# A nanobody against the formaldehyde-activating protein GFA

The surface covered by this nanobody consisted mostly of β-strands, with a little helix and some loops. It belonged to the glutathione-dependent formaldehyde-activating protein (GFA) from Devosiaceae, and it mixed charged side chains, nonpolar patches and accessible backbone groups.

Target sequence: MRQTHHGSCHCGAVSFEADVDLSAESRRCNCTYCAKTRYWKSFVGVDDIRLLAGAESLADYRAPDSLWPPDHIHHHFCKTCGVQLYSRGFLEQMGGWFYALNIAVLDGVSPQDFAKVPITYENGVQDKQMEPPEVTSYL

Starting nanobody: QVQLVESGGGLVQAGGSLRLSCAASGFTISTVWMYWYRQAPGKEREWVAAISSSGDKTEYADSVKGRFTISRDNAKNTVYLQMNSLKPEDTAVYYCYVFYYGGYWGQGTQVTVSA

The predicted pose of the binder on its target:
């Protein structure tokens, strides 16, 4: 069921609300950015993330060698504590603009409820996001 | 390049009204939330209102709820803040804000509410 969740970075400088269905598919990817940030993502629409606080602390990063086609994804993180919060991207296959939400930063979700979230593993190293990578245990 | 330009500020007596405008250029506002913030002298900048890309969702800080109305005209690439029943406590510089491949602020417009 789609619900509004509060999310925040570790230091508390940035907070937001997100409309997300935690019973829907989530993704973990083995591309270098996602592996380095431990990015656990759900895809949501352009109106599904609303900033509450920390406009001055929110920063943007674009990976120079992203294999995400088209190369139109931007990662938003807290510049104080470094936590990856969400990303804004554009793909015609997804109906245009979208967000990828790091569901690990959602507040008030129990470990038991996190454990129920379905995970699909993406193969971003070989640009085969719809095919599972051979090794996933470190993701 | 992304720019936000606010206008419509001024001096008004308590109980009066003002309408602020935020004209955006360098991007289209049609796919993003837009925000109003304000900063009173000696205080931190604080959130005032937010509006979703289509305008079907609006949110307000408790201090302005029922008195202020945020709206947008995507065809004019412009966001508005209608401020009614103004109080001296509303005196501040008002800023438009967006996060679109980075955070962007307008230059601000001064609103002064005299007792």
């Amino acid at each position: 069921m789609r619900q509004t969740h509060h999310g925040s970075c570790h230091c508390g400088a940035v907070s937001f609300e997100a409309d997300v269905d935690l019973s829907a598919e989530s993704r973990r990817c083995n591309c270098t950015y996602c592996a380095k940030t431990r990015y656990w993502k759900s895809f949501v629409g352009v109106d599904d993330i609303r900033l509450l606080a920390g406009a001055e602390s929110l920063a943007d990063y674009r990976a120079p060698d992203s294999l995400w086609p088209p190369d139109h994804i931007h990662h938003h993180f807290c510049k104080t504590c470094g936590v990856q919060l969400y990303s804004r991207g554009f793909l015609e296959q997804m109906g245009g603009w979208f967000y990828a939400l790091n569901i690990a930063v959602l507040d008030g979700v129990s470990p038991q409820d996190f454990a129920k979230v379905p995970i699909t593993y993406e193969n971003g190293v070989q640009d085969k996001q719809m095919e599972p990578p051979e090794v996933t245990s470190y993701l | 390049q992304v720019q936000l330009v606010e206008s419509g500020g001024g001096l008004v007596q308590a109980g009066g009204s003002l309408r602020l405008s935020c004209a955006a250029s360098g991007f289209t506002i049609s796919t993003v939330w837009m925000y109003w913030y304000r900063q009173a002298p000696g205080k931190e900048r604080e959130w005032v209102a937010a509006i979703s890309s289509s305008g079907d969702k609006t949110e307000y800080a408790d201090s302005v709820k029922g008195r202020f109305t945020i709206s947008r005209d995507n065809a004019k690439n412009t966001v508005y803040l209608q401020m009614n029943s103004l109080k001296p406590e509303d005196t501040a510089v008002y800023y438009c804000y967006v996060f679109y491949y980075g955070g962007y602020w307008g230059q601000g417009t001064q609103v002064t509410v005299s007792a």

Residues are numbered sequentially along each chain, not by an antibody scheme. At the outset, the binder's CDR1 and CDR2 loops met the target mainly from Asp47 to Leu51, while CDR3 lay against target residues including Leu58, His76, Arg88 and Trp97.

All structures and effects described here came from computation, not from experiment. Each candidate was compared with the working design, the best one up to that point.

## The CDR1 and CDR3 contacts

With T31F+Y100F, the binder was expected to bind far less tightly. In the starting design, binder Thr31 hydrogen-bonded to target Arg88 through both backbone and side chain and rested on target Trp97, while binder Tyr100 lay against the same arginine. The edits removed two hydroxyls and added bulk at position 31. The candidate could not be placed reliably on the target, so neither edit could be singled out, and both were dropped.

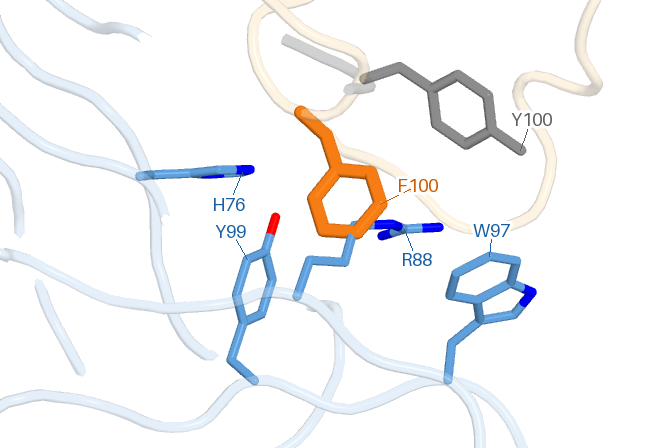
Y100F, overlaid on the earlier design's pose, with the old side chain in gray, the new one in orange, and target His76, Arg88, Trp97 and Tyr99 in blue. Throughout, dashed lines are the polar contacts of just the one model drawn; some don't hold up in repeat predictions, and the text doesn't count them.

Y35I likely made the nanobody a much looser binder. Binder Tyr35 had packed against target Arg50 and Leu51 and hydrogen-bonded to the Leu51 backbone. No dependable complex emerged, plausibly because isoleucine is shorter and has no hydroxyl to offer. Tyr35 stayed.

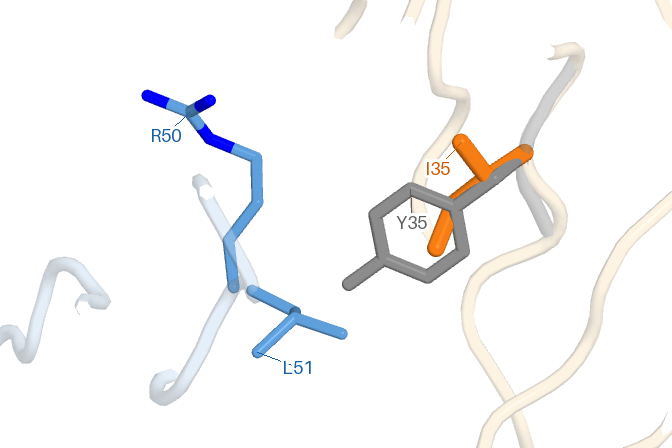
Y35I, overlaid on the earlier design's pose, beside target Arg50 and Leu51.

The predicted verdict on S54I+Y100W was an improvement. Binder position 54 only grazed target Asp47, whether as serine or isoleucine. At binder position 100, tyrosine had contacted target Arg88, whereas tryptophan reached both Arg88 and Trp97. A broad aromatic ring suits a flat guanidinium group and a neighboring indole, which could explain the gain, although the edits were not tested separately. Both entered the working design.

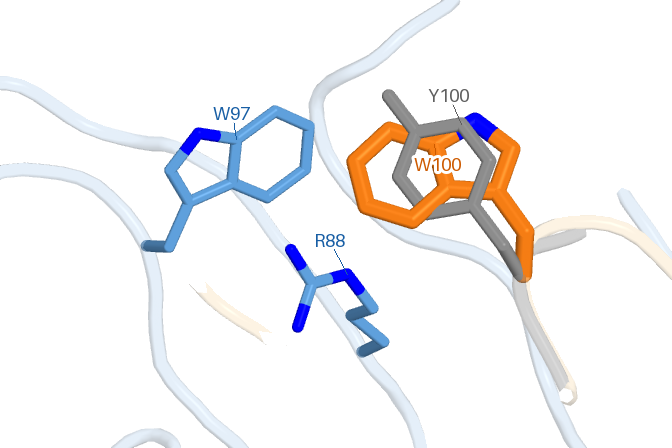
Y100W with target Arg88 and Trp97.

## CDR3 against the target's strands

F99Q lowered predicted binding. Binder Phe99 had covered target Leu58, Ala59, Asp60 and His76, and glutamine kept only Leu58 and His76. It hydrogen-bonded to that histidine, as did the backbone of binder Tyr101, but binder Lys57 and Glu59 now sat near like charges, target Arg50 and Glu17 respectively. The new bonds apparently did not repay the lost packing and possible repulsion, and Phe99 was retained.

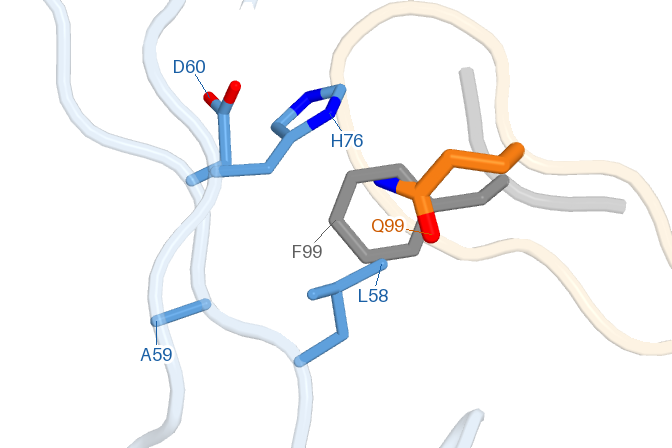
F99Q with target Leu58, Ala59, Asp60 and His76.

Grafting W100Q onto the working design greatly loosened its modelled grip. Binder Trp100 had spanned target Arg88 and Trp97, and a small, flexible amide probably could not replace that surface. The candidate's position on the target was too uncertain to read new contacts from, and Trp100 remained.

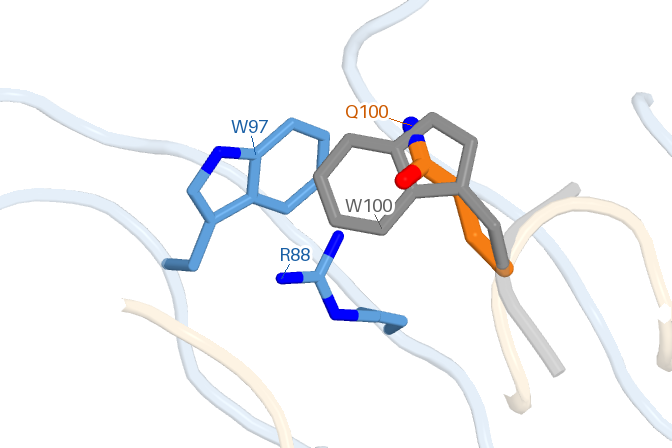
W100Q with target Arg88 and Trp97.

## Around target Asp47 and Leu51

S52L appeared, in the prediction, to impair binding severely. Binder Ser52 had sat against target Asp47. Leucine may have crowded that carboxylate with nonpolar bulk, though there was no trustworthy structure to confirm it. The edit was set aside.

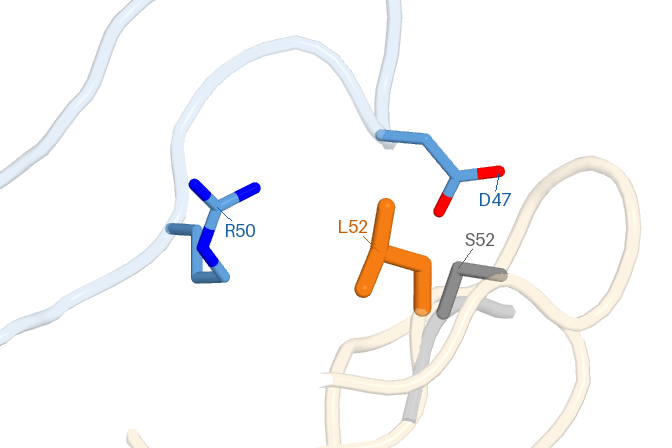
S52L, overlaid on the earlier design's pose, near target Asp47 and Arg50.

With Y35K, the binder was expected to hold on much more weakly. In the working design, binder Tyr35 touched target Leu51 and bonded to its backbone. Lysine gave up the ring and would have brought a positive charge near target Arg50, either of which might explain why no clear binding mode was found. The tyrosine was kept.

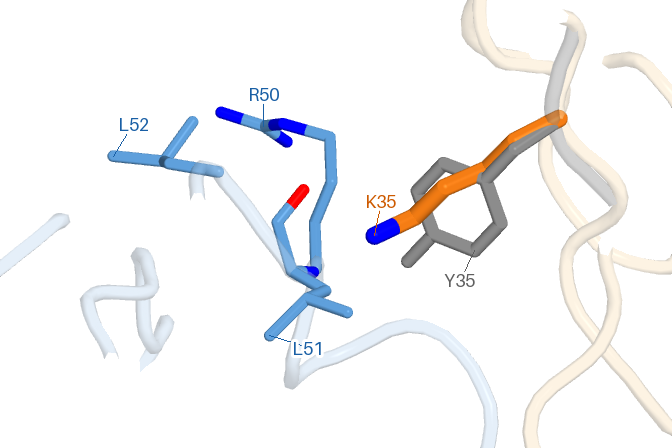
Y35K, overlaid on the earlier design's pose, near target Arg50, Leu51 and Leu52.

K57R likely made the nanobody a tighter binder than the working design. Binder Lys57 had formed a salt bridge with target Asp19. Arginine preserved it and added a hydrogen bond to the backbone of target Asp47. A guanidinium group can donate hydrogen bonds in several directions, which presumably let one residue serve two partners. Arg57 was carried forward.

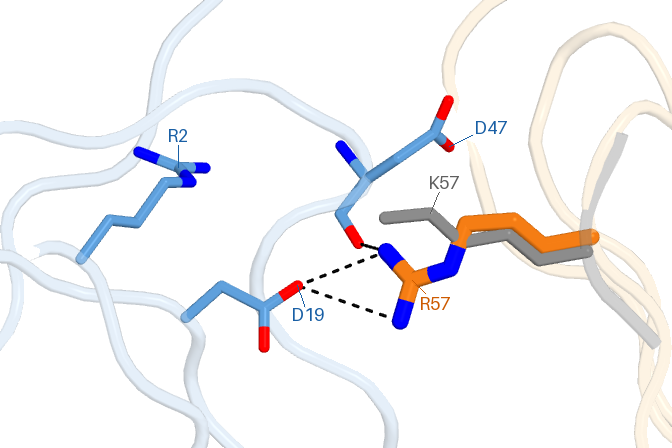
K57R with target Arg2, Asp19 and Asp47.

## Around target Arg88 and Trp97

For T31I, the computed result was an improvement. Isoleucine at binder position 31 kept the contact with target Trp97 but lost both of threonine's hydrogen bonds to target Arg88. That arginine bonded instead to the backbones of binder Phe99 and Trp100. A branched nonpolar side chain seemed to suit the indole, while the arginine found other partners. Ile31 joined the working design.

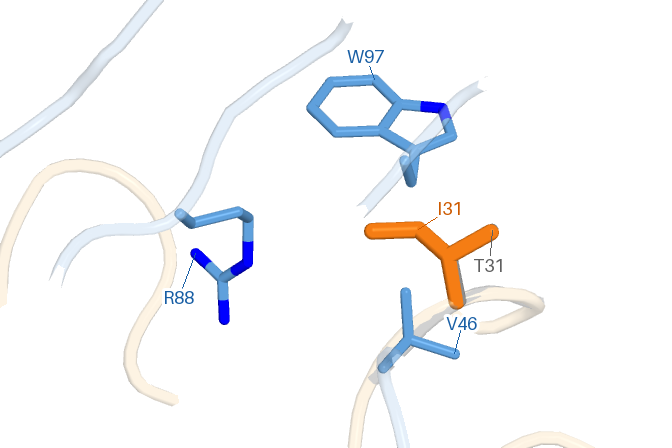
T31I with target Val46, Arg88 and Trp97.

I31T+F99L sharply lowered predicted binding. Binder Ile31 had rested on target Trp97, and binder Phe99 on the target patch around Leu58 and His76, but their replacements could not be located with confidence. Restoring Thr31 alone would simply have recreated the previous working design, which had a defined interface, so leucine was the likely reason that interface was lost. It may have lacked the ring's reach and flatness. Neither edit was kept.

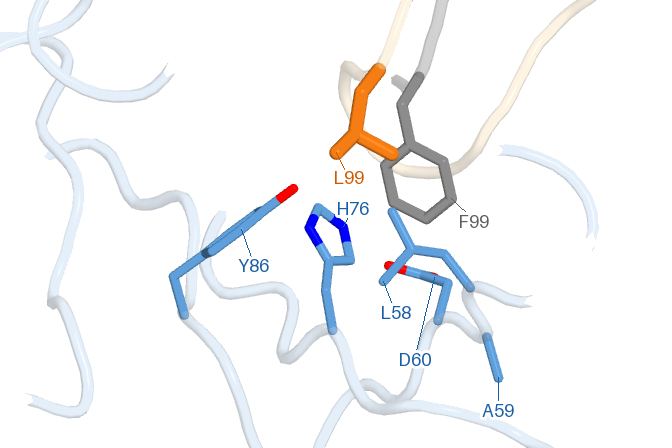
F99L with target Leu58, Ala59, Asp60, His76 and Tyr86.

## The binder's aromatic side chains

Adding Y35H+W100Y to the working design weakened its modelled hold considerably, leaving no reliable complex. Histidine may have been too short to reproduce the bond from binder Tyr35 to the target's Leu51 backbone. Tyrosine at binder position 100 had earlier contacted target Arg88 without reaching Trp97. The share of each edit remained unknown, and both were discarded.

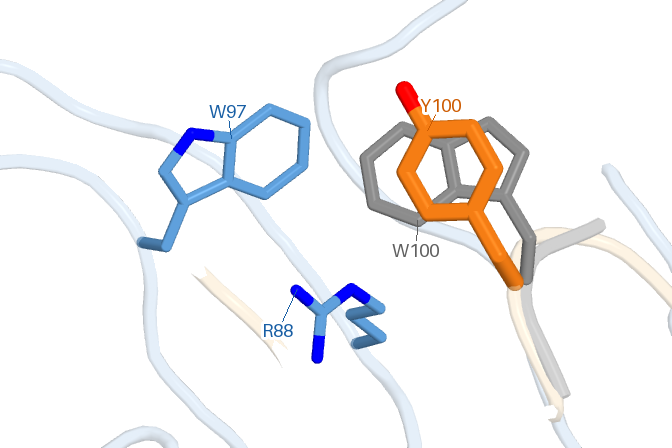
W100Y with target Arg88 and Trp97.

W33F appeared to impair computed binding greatly. Binder Trp33 had packed against target Asp47 and Arg50 and hydrogen-bonded to the target backbone at Asp47 and Ile49. Phenylalanine kept the packing but, lacking the indole NH, made neither bond. Binder Glu59 traded packing for a salt bridge with target Arg50, binder Tyr35 lost touch with that arginine, and binder Trp105 lost a hydrogen bond to target Glu56. An aromatic ring alone seemed insufficient, and Trp33 stayed.

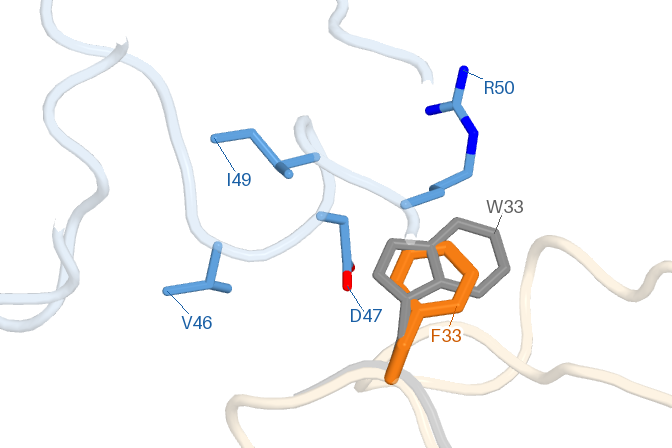
W33F with target Val46, Asp47, Ile49 and Arg50.

With S53T+F99E, the binder was expected to bind far less tightly. Binder Thr53 retained serine's hydrogen bonds to target Asp47 and added packing there and on Val46. Binder Glu99 lost the ring's contacts with target Ala59 and Asp60, but hydrogen-bonded to target His76 and Tyr86. Elsewhere, binder Tyr101 and Gly102 gained contacts, while binder Ser52 and Glu59 lost theirs. These contacts did not readily explain so large a drop. Partly burying a carboxylate may have been costly, but the edits were not separated, and neither was adopted.

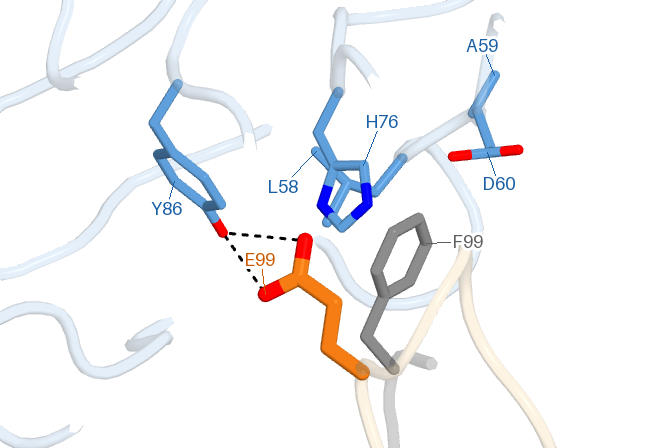
F99E with target Leu58, Ala59, Asp60, His76 and Tyr86.

F99M likely produced a much looser binder. Binder Phe99 had lain across target Leu58, Ala59, Asp60 and His76, whereas methionine yielded no convincing arrangement. Since methionine is also nonpolar, the patch seemed to need the shape of a rigid ring as well as hydrophobicity. The working design was unchanged.

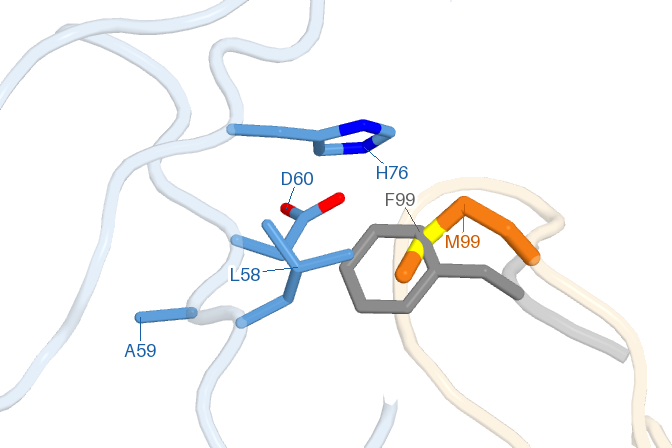
F99M with target Leu58, Ala59, Asp60 and His76.

W33Q+E59R amounted to a large predicted setback. Binder Gln33 kept tryptophan's packing partners and its bond to the target's Ile49 backbone, but lost the bond to Asp47. Binder Arg59 gained a bond to the target's Leu51 backbone, yet put a positive charge against target Arg50, where glutamate had rested. Binder Tyr35, Arg57 and Trp105 each lost a contact too. Weaker anchoring and repulsion may both have contributed, and the pair was rejected.

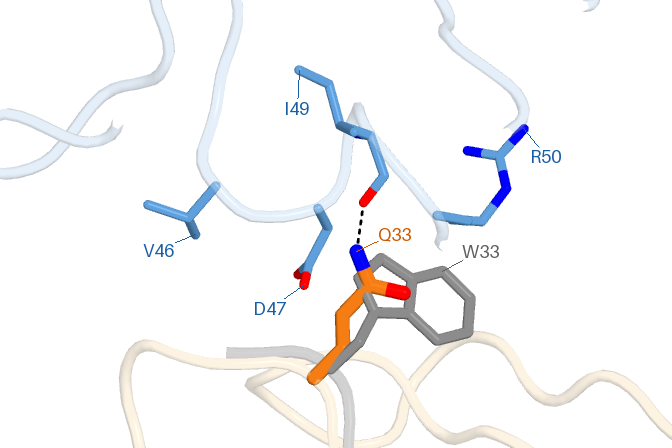
W33Q with target Val46, Asp47, Ile49 and Arg50.

## The whole interface

The best design carried T31I+S54I+K57R+Y100W. It was predicted to bind far better than the starting nanobody, with a confidently modelled interface.

Final nanobody: QVQLVESGGGLVQAGGSLRLSCAASGFTISIVWMYWYRQAPGKEREWVAAISSIGDRTEYADSVKGRFTISRDNAKNTVYLQMNSLKPEDTAVYYCYVFWYGGYWGQGTQVTVSA

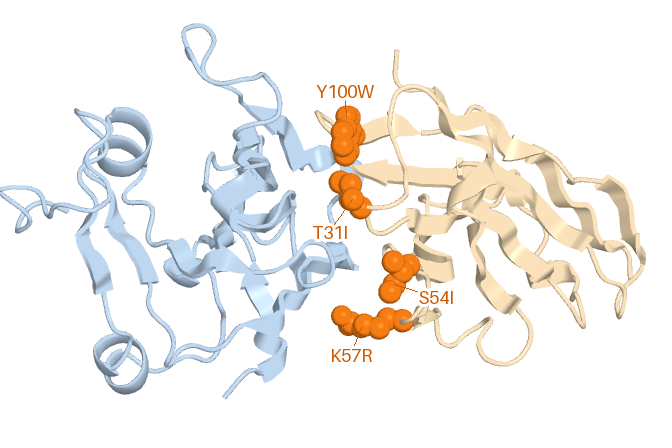
The final complex, with the target in pale blue, the binder in pale orange, and side chains that differ from the start as orange spheres.

The predictions favored a binder built around four aromatic residues. Trp33 and Tyr35 combined packing with hydrogen bonds to the target backbone between Asp47 and Leu51. Binder Phe99 supplied a flat nonpolar ring for the target's Leu58 and His76 patch, and binder Trp100 spanned target Arg88 and Trp97.

Around that core, they favored binder Ile31 against target Trp97, a small serine at binder position 52 beside target Asp47, and binder Arg57 linking target Asp19 to the Asp47 backbone. Binder Ile54 was retained without evidence of a benefit of its own.

The predictions argued against shrinking the four aromatics or swapping them for flexible or charged side chains, even when new hydrogen bonds appeared. They also disfavored nonpolar bulk at binder position 52 and, less conclusively, a positive charge at binder positions 35 or 59, next to target Arg50.